Replacing side chains on a nanobody against a tail assembly chaperone

The starting design is a nanobody of 113 residues, modelled against a largely helical surface of a tail assembly chaperone. Every structure and outcome here is a prediction, and none rests on a binding measurement.

Target sequence: MTFEVPASQASIKQNQFEFKIPGERKGRSLPKMEFLPLGIRNRMAQAAKPLQAAEEAGRKPSDDELEAMGQVQLDLLERYSPGVTDALDETQLSALLVAWQEASGISVGE

Starting nanobody: DVQLQASGGGSVQAGGSLRLSCVASQNVRNFFLEGWYRQVPGSQRERVALIFLNQIFYAGSVEGRFTISRDNAKNSIYLQMNNLKPEDSAVYYCRAIGRDSYWGQGTQVTVSS

Folding the sequences together gives this model.
């Protein structure tokens, strides 16, 4: 007998962020950020912590802090939408990340 | 294999202007961090200007005088340096980070009083 883990709320269509890449016939989707697995959400939070601390302290973030956030953001995009990080330029990727965050119900300290 | 080529350095009197360019050897679409750094002999390399996705950061010592910009069609970033001061004299390096991290070769900027 195998225990079946119940479907997560991330699989519900209303909890998906839908988008379309120029030139692709079919749309793509990402789970809204609040419905990502706990380990993924912890990874996002750990990368965000130093940026939040820098903002609260009035200091500019370091290269290492920015790189850590950028690598996590691109890893997550690629994990949930394979090929996207090779299909879009930096400006398009930035717009996608902003739209994904805005569609998600998570308030992250800017 | 991506290579960054920095150019546009030179000698100028205080108050003058220079424009640095950095060209990537191939169209790499997923750079998320690009910037200019400078180094005086005997010191560590310091960040001058940076584009992180759509956010731009400047060192306090150059803010208001330097402008970083990007032209994705030319695989290039630029540093417009106005109102140059002797303390801006350094070797300037460009950097780009995406899947991998890359540094350009330096270009010398010398500002005489």
């Amino acid at each position: 007998m195998t225990f079946e883990v119940p479907a997560s709320q991330a699989s519900i269509k209303q909890n998906q962020f839908e988008f379309k890449i120029p030139g692709e016939r079919k749309g793509r989707s990402l789970p809204k950020m609040e419905f990502l697995p706990l380990g993924i959400r912890n990874r996002m939070a750990q990368a965000a912590k130093p940026l939040q601390a820098a903002e609260e302290a009035g200091r500019k973030p370091s290269d290492d802090e920015l790189e850590a956030m950028g690598q996590v953001q691109l890893d997550l995009l690629e994990r949930y939408s394979p090929g996207v990080t090779d299909a879009l330029d930096e400006t398009q990727l930035s717009a996608l990340l902003v739209a994904w965050q805005e569609a998600s119900g998570i308030s992250v300290g800017e | 294999d991506v290579q960054l080529q920095a150019s546009g350095g030179g000698s100028v009197q205080a108050g003058g202007s220079l424009r640095l360019s950095c060209v990537a050897s191939q169209n790499v679409r997923n750079f998320f961090l690009e910037g200019w750094y400078r180094q005086v002999p005997g010191s560590q390399r310091e960040r001058v200007a940076l584009i992180f996705l759509n956010q731009i950061f400047y060192a306090g010592s150059v803010e208001g005088r330097f402008t970083i910009s990007r032209d994705n069609a030319k695989n290039s970033i630029y540093l417009q340096m106005n109102n140059l001061k002797p303390e801006d004299s350094a070797v300037y390096y460009c950097r780009a980070i995406g899947r991998d991290s890359y540094w350009g070769q330096g270009t010398q900027v010398t500002v005489s009083s």

Residues are numbered sequentially along each chain, without an antibody numbering scheme. The nanobody's Phe32, Leu33, Leu50 and Phe52 rest against the target helix that carries Leu66, Met69, Gly70 and Leu74. Near one end of that helix, the target's Asp63 meets the nanobody's Tyr37, Arg47 and Arg95. On a neighbouring helix, the target's Glu90 pairs with the nanobody's Arg70, and its Ser94 accepts or donates a hydrogen bond with the nanobody's Asn54. Each variant is built on the current lead, initially this design, and compared with it.

The first variant changes glutamine 55 to lysine in CDR2, where the glutamine has no lasting contact with the target. It comes out ahead in the prediction and becomes the current lead. Lys55 only grazes the target's Glu110, so the gain may reflect a general attraction to an acidic surface more than any specific bond.

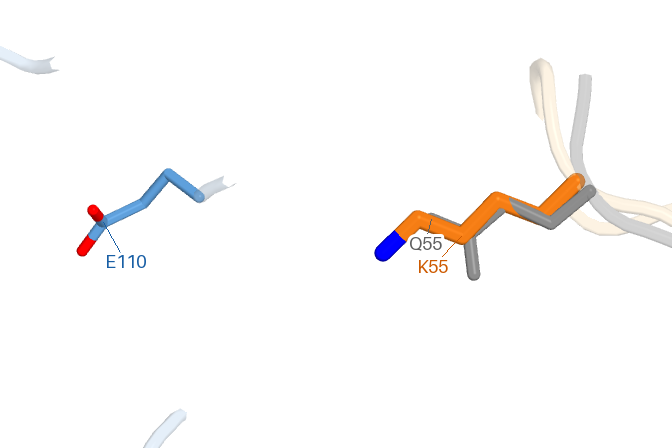
Glutamine 55 to lysine near the target's Glu110, with the old side chain gray, the new one orange and target residues blue. Only one of the repeated predictions is pictured each time, with dashes for its possible hydrogen bonds; the discussion ignores those that don't recur across predictions.

In CDR1, Leu33 leans on the target's Leu66. Replacing leucine 33 with phenylalanine ranks far worse, and the lead is unchanged. The complex cannot be modelled with confidence; perhaps the rigid ring does not fit among these neighbours as the leucine does.

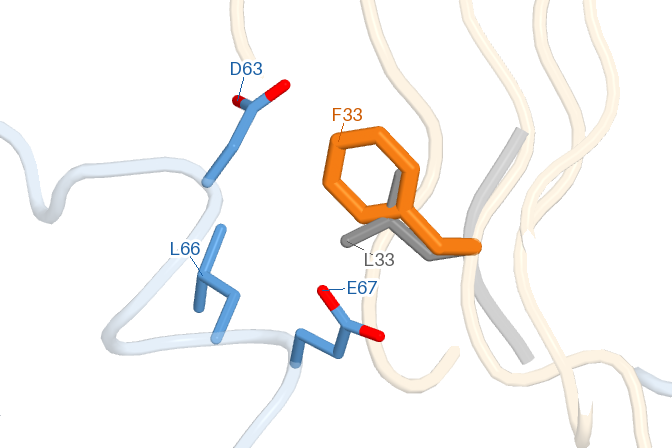
Leucine 33 to phenylalanine, overlaid on the earlier pose by the target's Asp63, Leu66 and Glu67.

Next is phenylalanine 31 to valine, at a CDR1 residue that just brushes the target's Glu90. This variant falls far behind and has no reliable placement. So faint a contact does not explain the loss, though a short side chain that branches near the backbone might alter the loop's shape.

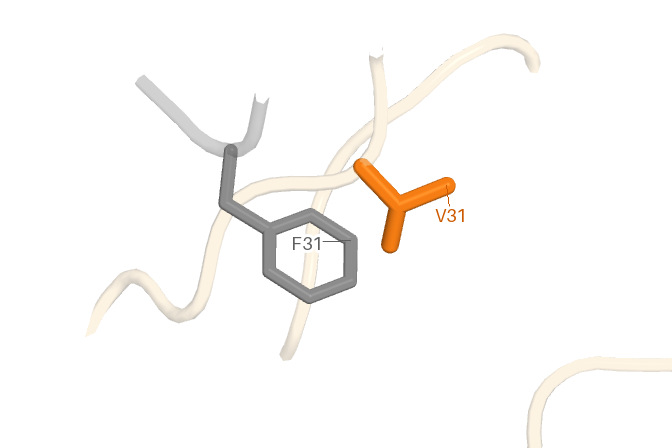
Phenylalanine 31 to valine, overlaid on the earlier pose, with no target residue close enough to draw.

Arg95 in CDR3 forms a salt bridge with the target's Asp63. Changing arginine 95 to serine is predicted to diminish binding greatly, and the docking becomes uncertain. Serine has neither the charge nor the reach to stand in for arginine, which suggests that this bridge anchors the nanobody.

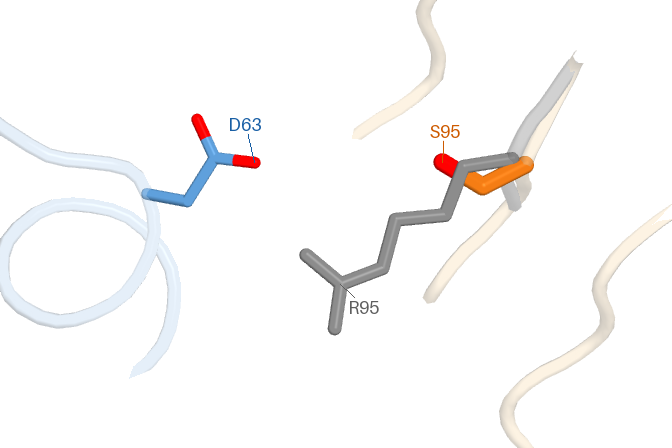
Arginine 95 to serine, overlaid on the earlier pose by the target's Asp63.

One variant combines leucine 33 to phenylalanine, leucine 53 to phenylalanine and phenylalanine 57 to tyrosine. In the lead, Leu33 touches the target's Leu66, Leu53 makes a backbone hydrogen bond to its Glu90, and Phe57 lies against its Pro61 and Leu66. The combination ranks better, and all three replacements join the current lead.

Phe33 now contacts the target's Asp63 and Leu66, Tyr57 keeps the partners Phe57 had, and Phe53 spreads across the target's Gly70, Leu74, Ser94 and Leu97. That ring bridging two helices is a plausible source of the gain, although this variant cannot apportion credit. Phe33 fared badly alone, so its effect evidently depends on the replacements that accompany it.

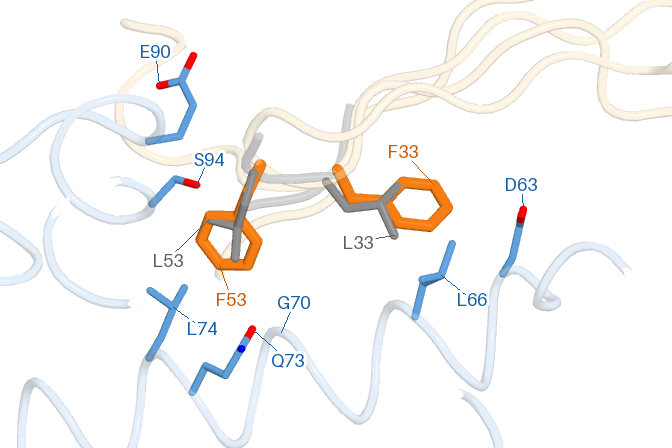
Leucine 53 and leucine 33 to phenylalanine, with the target's Asp63, Leu66, Gly70, Leu74, Glu90 and Ser94.

With Phe33 against the target's Asp63 and Leu66, the next replacement is phenylalanine 33 to tyrosine. It comes out far behind, with no trustworthy model of the complex. The only addition is a hydroxyl, so the site probably lacks room for it or a partner to bond with it.

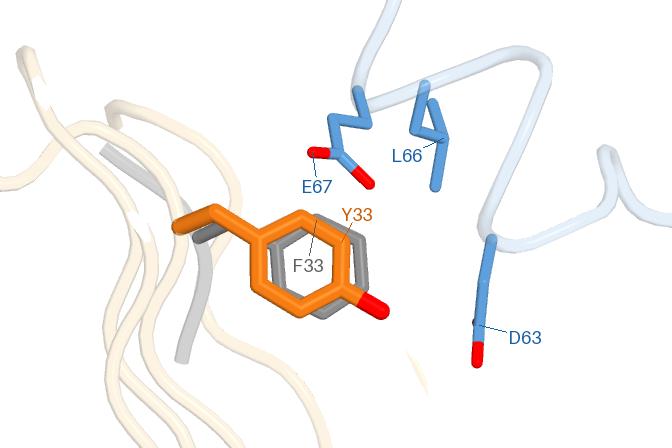
Phenylalanine 33 to tyrosine by the target's Asp63, Leu66 and Glu67.

Another variant changes phenylalanine 31 to glycine, phenylalanine 32 to asparagine and leucine 50 to glutamine. Phe32 covers the target's Gly70, Gln71 and Leu74, while Phe31 lightly touches its Glu90, and Leu50 its Asp63 and Leu66. The variant ranks far worse and settles into no dependable position. Stripping so much nonpolar surface is a likely cause, but no single replacement can be blamed.

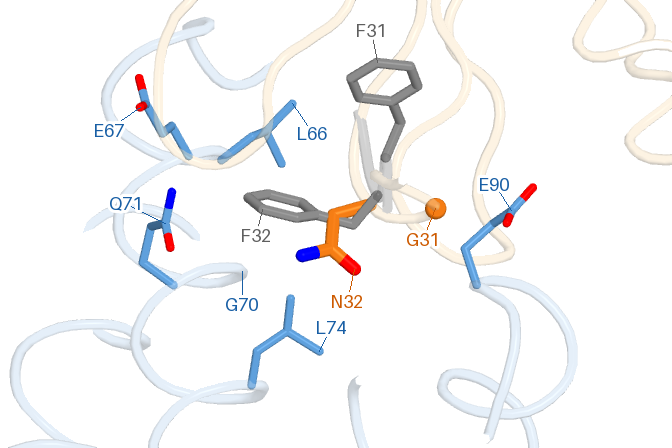
Phenylalanine 32 to asparagine and phenylalanine 31 to glycine, overlaid on the earlier pose by the target's Glu67, Gly70, Gln71, Leu74 and Glu90.

Arginine 95 to glycine returns to the residue that pairs with the target's Asp63. Predicted binding drops sharply, and the placement is again uncertain. Glycine and serine both give up the salt bridge, which strengthens the case for a long, positive side chain here.

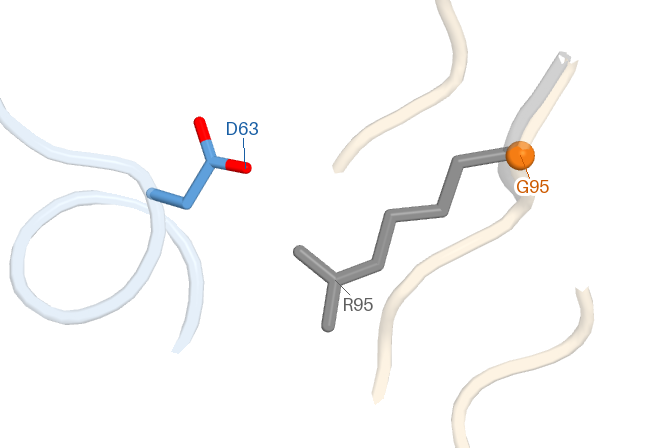
Arginine 95 to glycine, overlaid on the earlier pose by the target's Asp63.

The ring of Tyr57 rests on the target's Pro61 and Leu66. Tyrosine 57 to valine lands far behind the lead, without a convincing docked structure. Aromatic rings stack well against proline, and valine is probably too short to cover this patch.

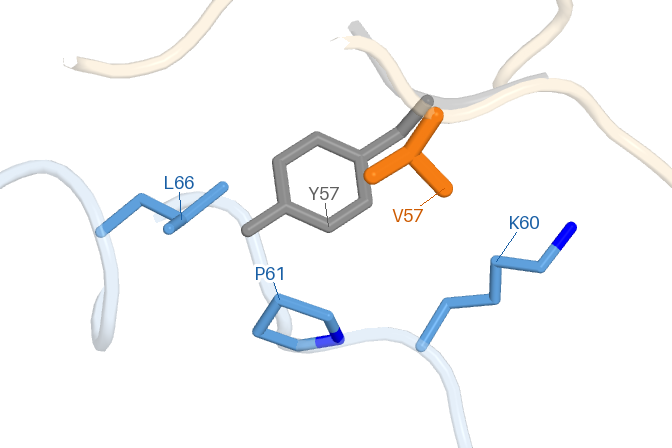
Tyrosine 57 to valine, overlaid on the earlier pose by the target's Lys60, Pro61 and Leu66.

The next variant brings together phenylalanine 31 to tryptophan, phenylalanine 52 to tyrosine and tyrosine 58 to methionine. Phe31 skims the target's Glu90, Phe52 sits on its Leu66, Met69 and Gly70, and the backbone of Tyr58 hydrogen-bonds to its Lys60. The prediction is about level with the lead, so none of these is carried forward.

Trp31 remains peripheral, and Met58 keeps the backbone bond, which needs no particular side chain. Tyr52 still touches the target's Leu66 and hydrogen-bonds to the backbone there and at Gly70, but loses Met69. Elsewhere, the nanobody's Asn30 bonds to the backbone of the target's Thr85, and its Arg99 pairs with the target's Asp86. Gains and losses may cancel: extra polar bonds need not improve a design.

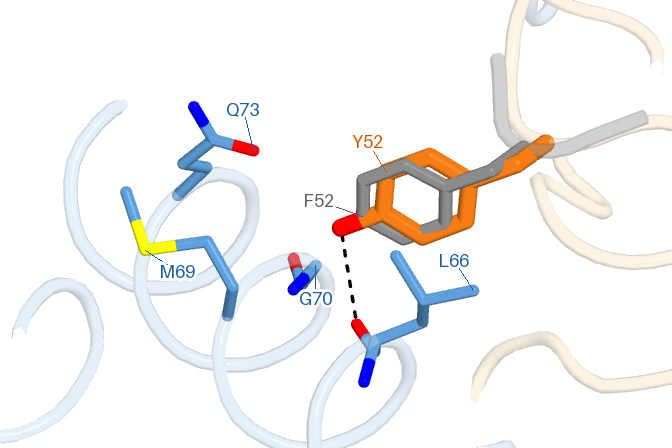
Phenylalanine 52 to tyrosine by the target's Leu66, Met69, Gly70 and Gln73.

Phenylalanine 33 to arginine puts a positive charge where the ring meets the target's Asp63 and Leu66. The variant ranks far worse, and its position on the target is unresolved. Despite the acidic neighbours, this site seems to need a nonpolar side chain of limited size, in keeping with the tyrosine result.

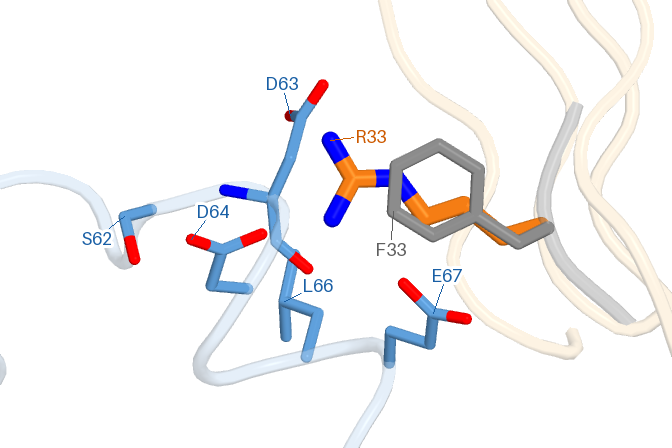
Phenylalanine 33 to arginine, overlaid on the earlier pose by the target's Asp63, Asp64, Leu66 and Glu67.

Next door, Phe32 lies over the target's Gly70, Gln71 and Leu74. Phenylalanine 32 to arginine is predicted to weaken binding greatly. Arg32 forms a salt bridge with the target's Glu67 and still reaches Leu74, but other contacts vanish: the nanobody's Phe33 leaves the target's Leu66, Phe52 leaves Met69, and Gly98 loses its backbone bond to Gln71. A glycine leaves a flat spot on a helix that suits a ring, and the new bridge apparently cannot repay the disturbed fit.

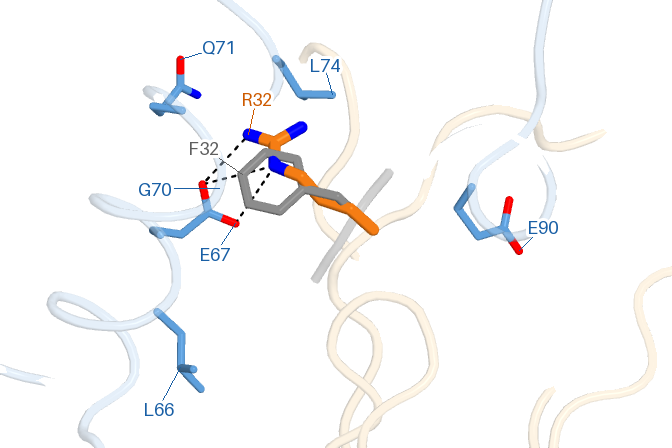
Phenylalanine 32 to arginine by the target's Leu66, Glu67, Gly70, Gln71 and Leu74.

Arginine 29 to valine, phenylalanine 32 to threonine and tyrosine 57 to phenylalanine are tried together. Arg29 loosely borders the target's Asp86, Leu88, Asp89 and Glu90, Phe32 covers the patch around its Gly70, and Tyr57 meets its Pro61 and Leu66. This variant comes out far behind, with no secure placement. Losing Phe32 is the natural suspect, given the arginine result, though the other replacements may contribute.

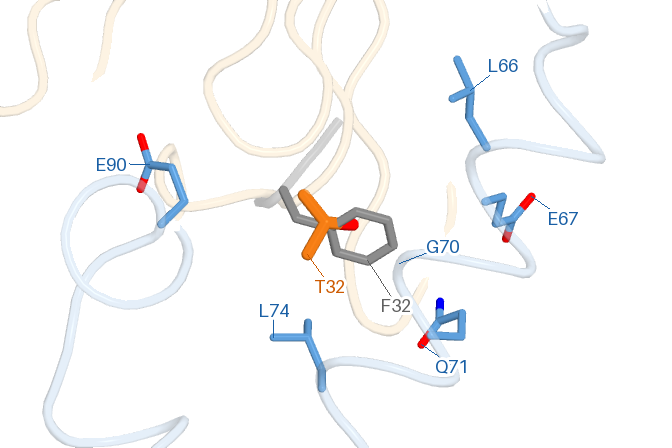
Phenylalanine 32 to threonine, overlaid on the earlier pose by the target's Glu67, Gly70, Gln71 and Leu74.

Phenylalanine 31 to lysine alters the CDR1 residue that brushes the target's Glu90. It is predicted to boost binding and becomes the current lead. Lys31 forms a salt bridge with Glu90, the nanobody's Arg29 pairs with the target's Asp86, and Asn30 hydrogen-bonds to the target's Asp86 and Thr85 backbone. Lysine probably succeeds by offering a complementary charge while remaining long and, unlike valine, unbranched near the backbone.

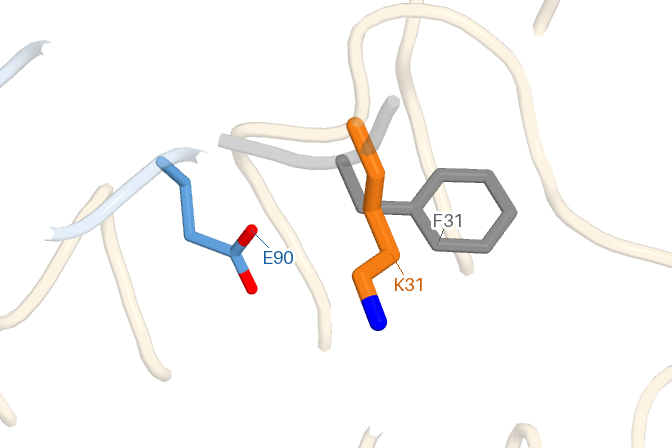
Phenylalanine 31 to lysine by the target's Glu90.

Phe53 spans the target's Gly70, Leu74, Glu90, Ser94 and Leu97. With phenylalanine 53 to threonine, the design ranks worse. Thr53 makes only glancing contact with the target's Gln73 and Ser94. The nanobody's Asn30 gains contact with the target's Leu74, and Asn72 with Glu90 and Thr91, but Arg70 loses its bonds to Glu90 and Thr91, and Glu63 its bridge to Lys60. The smaller side chain seems to underfill the space between the helices and let the interface shift.

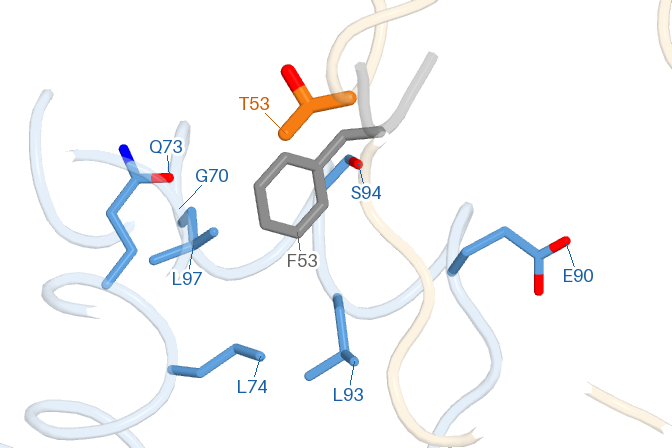
Phenylalanine 53 to threonine by the target's Gly70, Leu74, Glu90, Ser94 and Leu97.

Phenylalanine 53 to alanine leaves only a methyl group in place of that same spanning ring. It falls far behind in the prediction. Ala53 scarcely reaches the target's Ser94, and although the nanobody's Asn30 again finds the target's Leu74, Tyr57 leaves Leu66 and Glu63 parts from Lys60. The trend from phenylalanine through threonine to alanine suggests that bulk matters here.

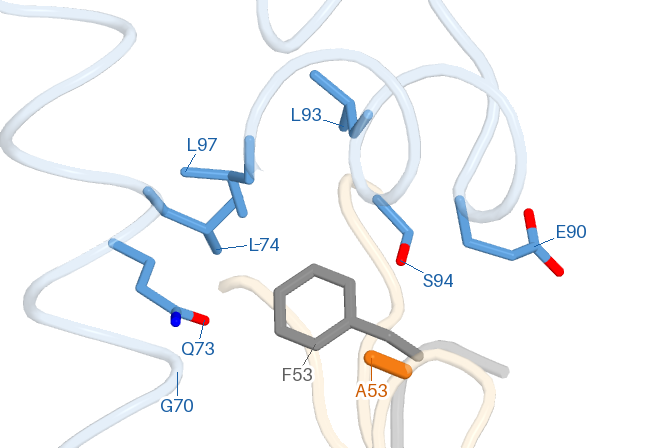
Phenylalanine 53 to alanine by the target's Gly70, Leu74, Glu90, Ser94 and Leu97.

A further variant makes the replacements arginine 29 to lysine, asparagine 54 to threonine and arginine 99 to tyrosine. Arg29 pairs with the target's Asp86, Asn54 hydrogen-bonds to its Ser94, and Arg99 lightly touches its Thr85. The result ranks worse, so the lead stands. Lys29 only grazes Asp86, Thr54 rests against the target's Thr91 instead of bonding to Ser94, and Tyr99 finds no stable partner. The nanobody's Asn30 also loses its bonds to Thr85 and Asp86, and Arg70 its bond to Thr91. A thinner polar network probably explains the decline, though the replacements cannot be separated.

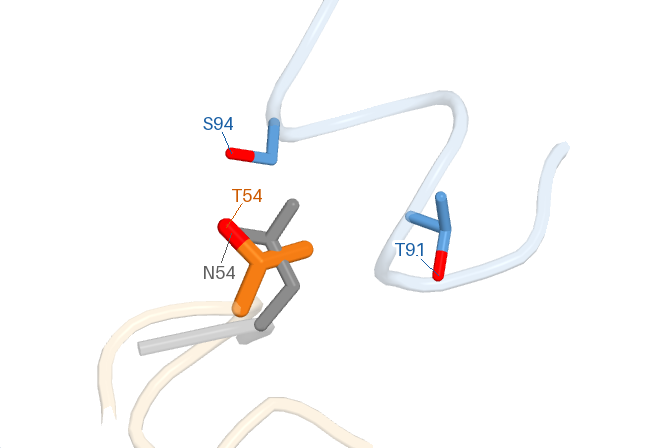
Asparagine 54 to threonine by the target's Thr91 and Ser94.

The best design overall therefore carries Lys31, Phe33, Phe53, Lys55 and Tyr57. It ranks far better than the start, and its interface is modelled with confidence.

Final nanobody: DVQLQASGGGSVQAGGSLRLSCVASQNVRNKFFEGWYRQVPGSQRERVALIFFNKIYYAGSVEGRFTISRDNAKNSIYLQMNNLKPEDSAVYYCRAIGRDSYWGQGTQVTVSS

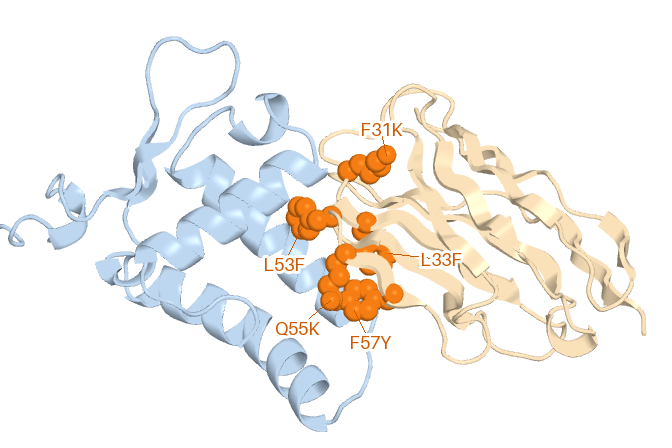
The whole final complex, with the target pale blue, the nanobody pale orange and the side chains that differ from the start as orange spheres.

For this target, the predictions favor an aromatic core bordered by positive charges. The binder's Phe32 and Phe52 cover the target helix around Gly70, Phe53 bridges from Leu74 to Leu97, and a ring at position 57 covers Pro61 and Leu66. Position 33 accepts leucine, or phenylalanine in the company of Phe53 and Tyr57. Around this core, the binder's Arg95 meets the target's Asp63 alongside Arg47 and Tyr37, Lys31 and Arg70 meet Glu90, Arg29 meets Asp86, and Lys55 adds charge at the periphery.

The predictions disfavor small side chains at binder positions 31, 53, 57 and 95, tyrosine or arginine at 33, and giving up the ring at 32. Positive charge is predicted to help at the acidic rim, but not where it displaces the nonpolar contacts at the centre.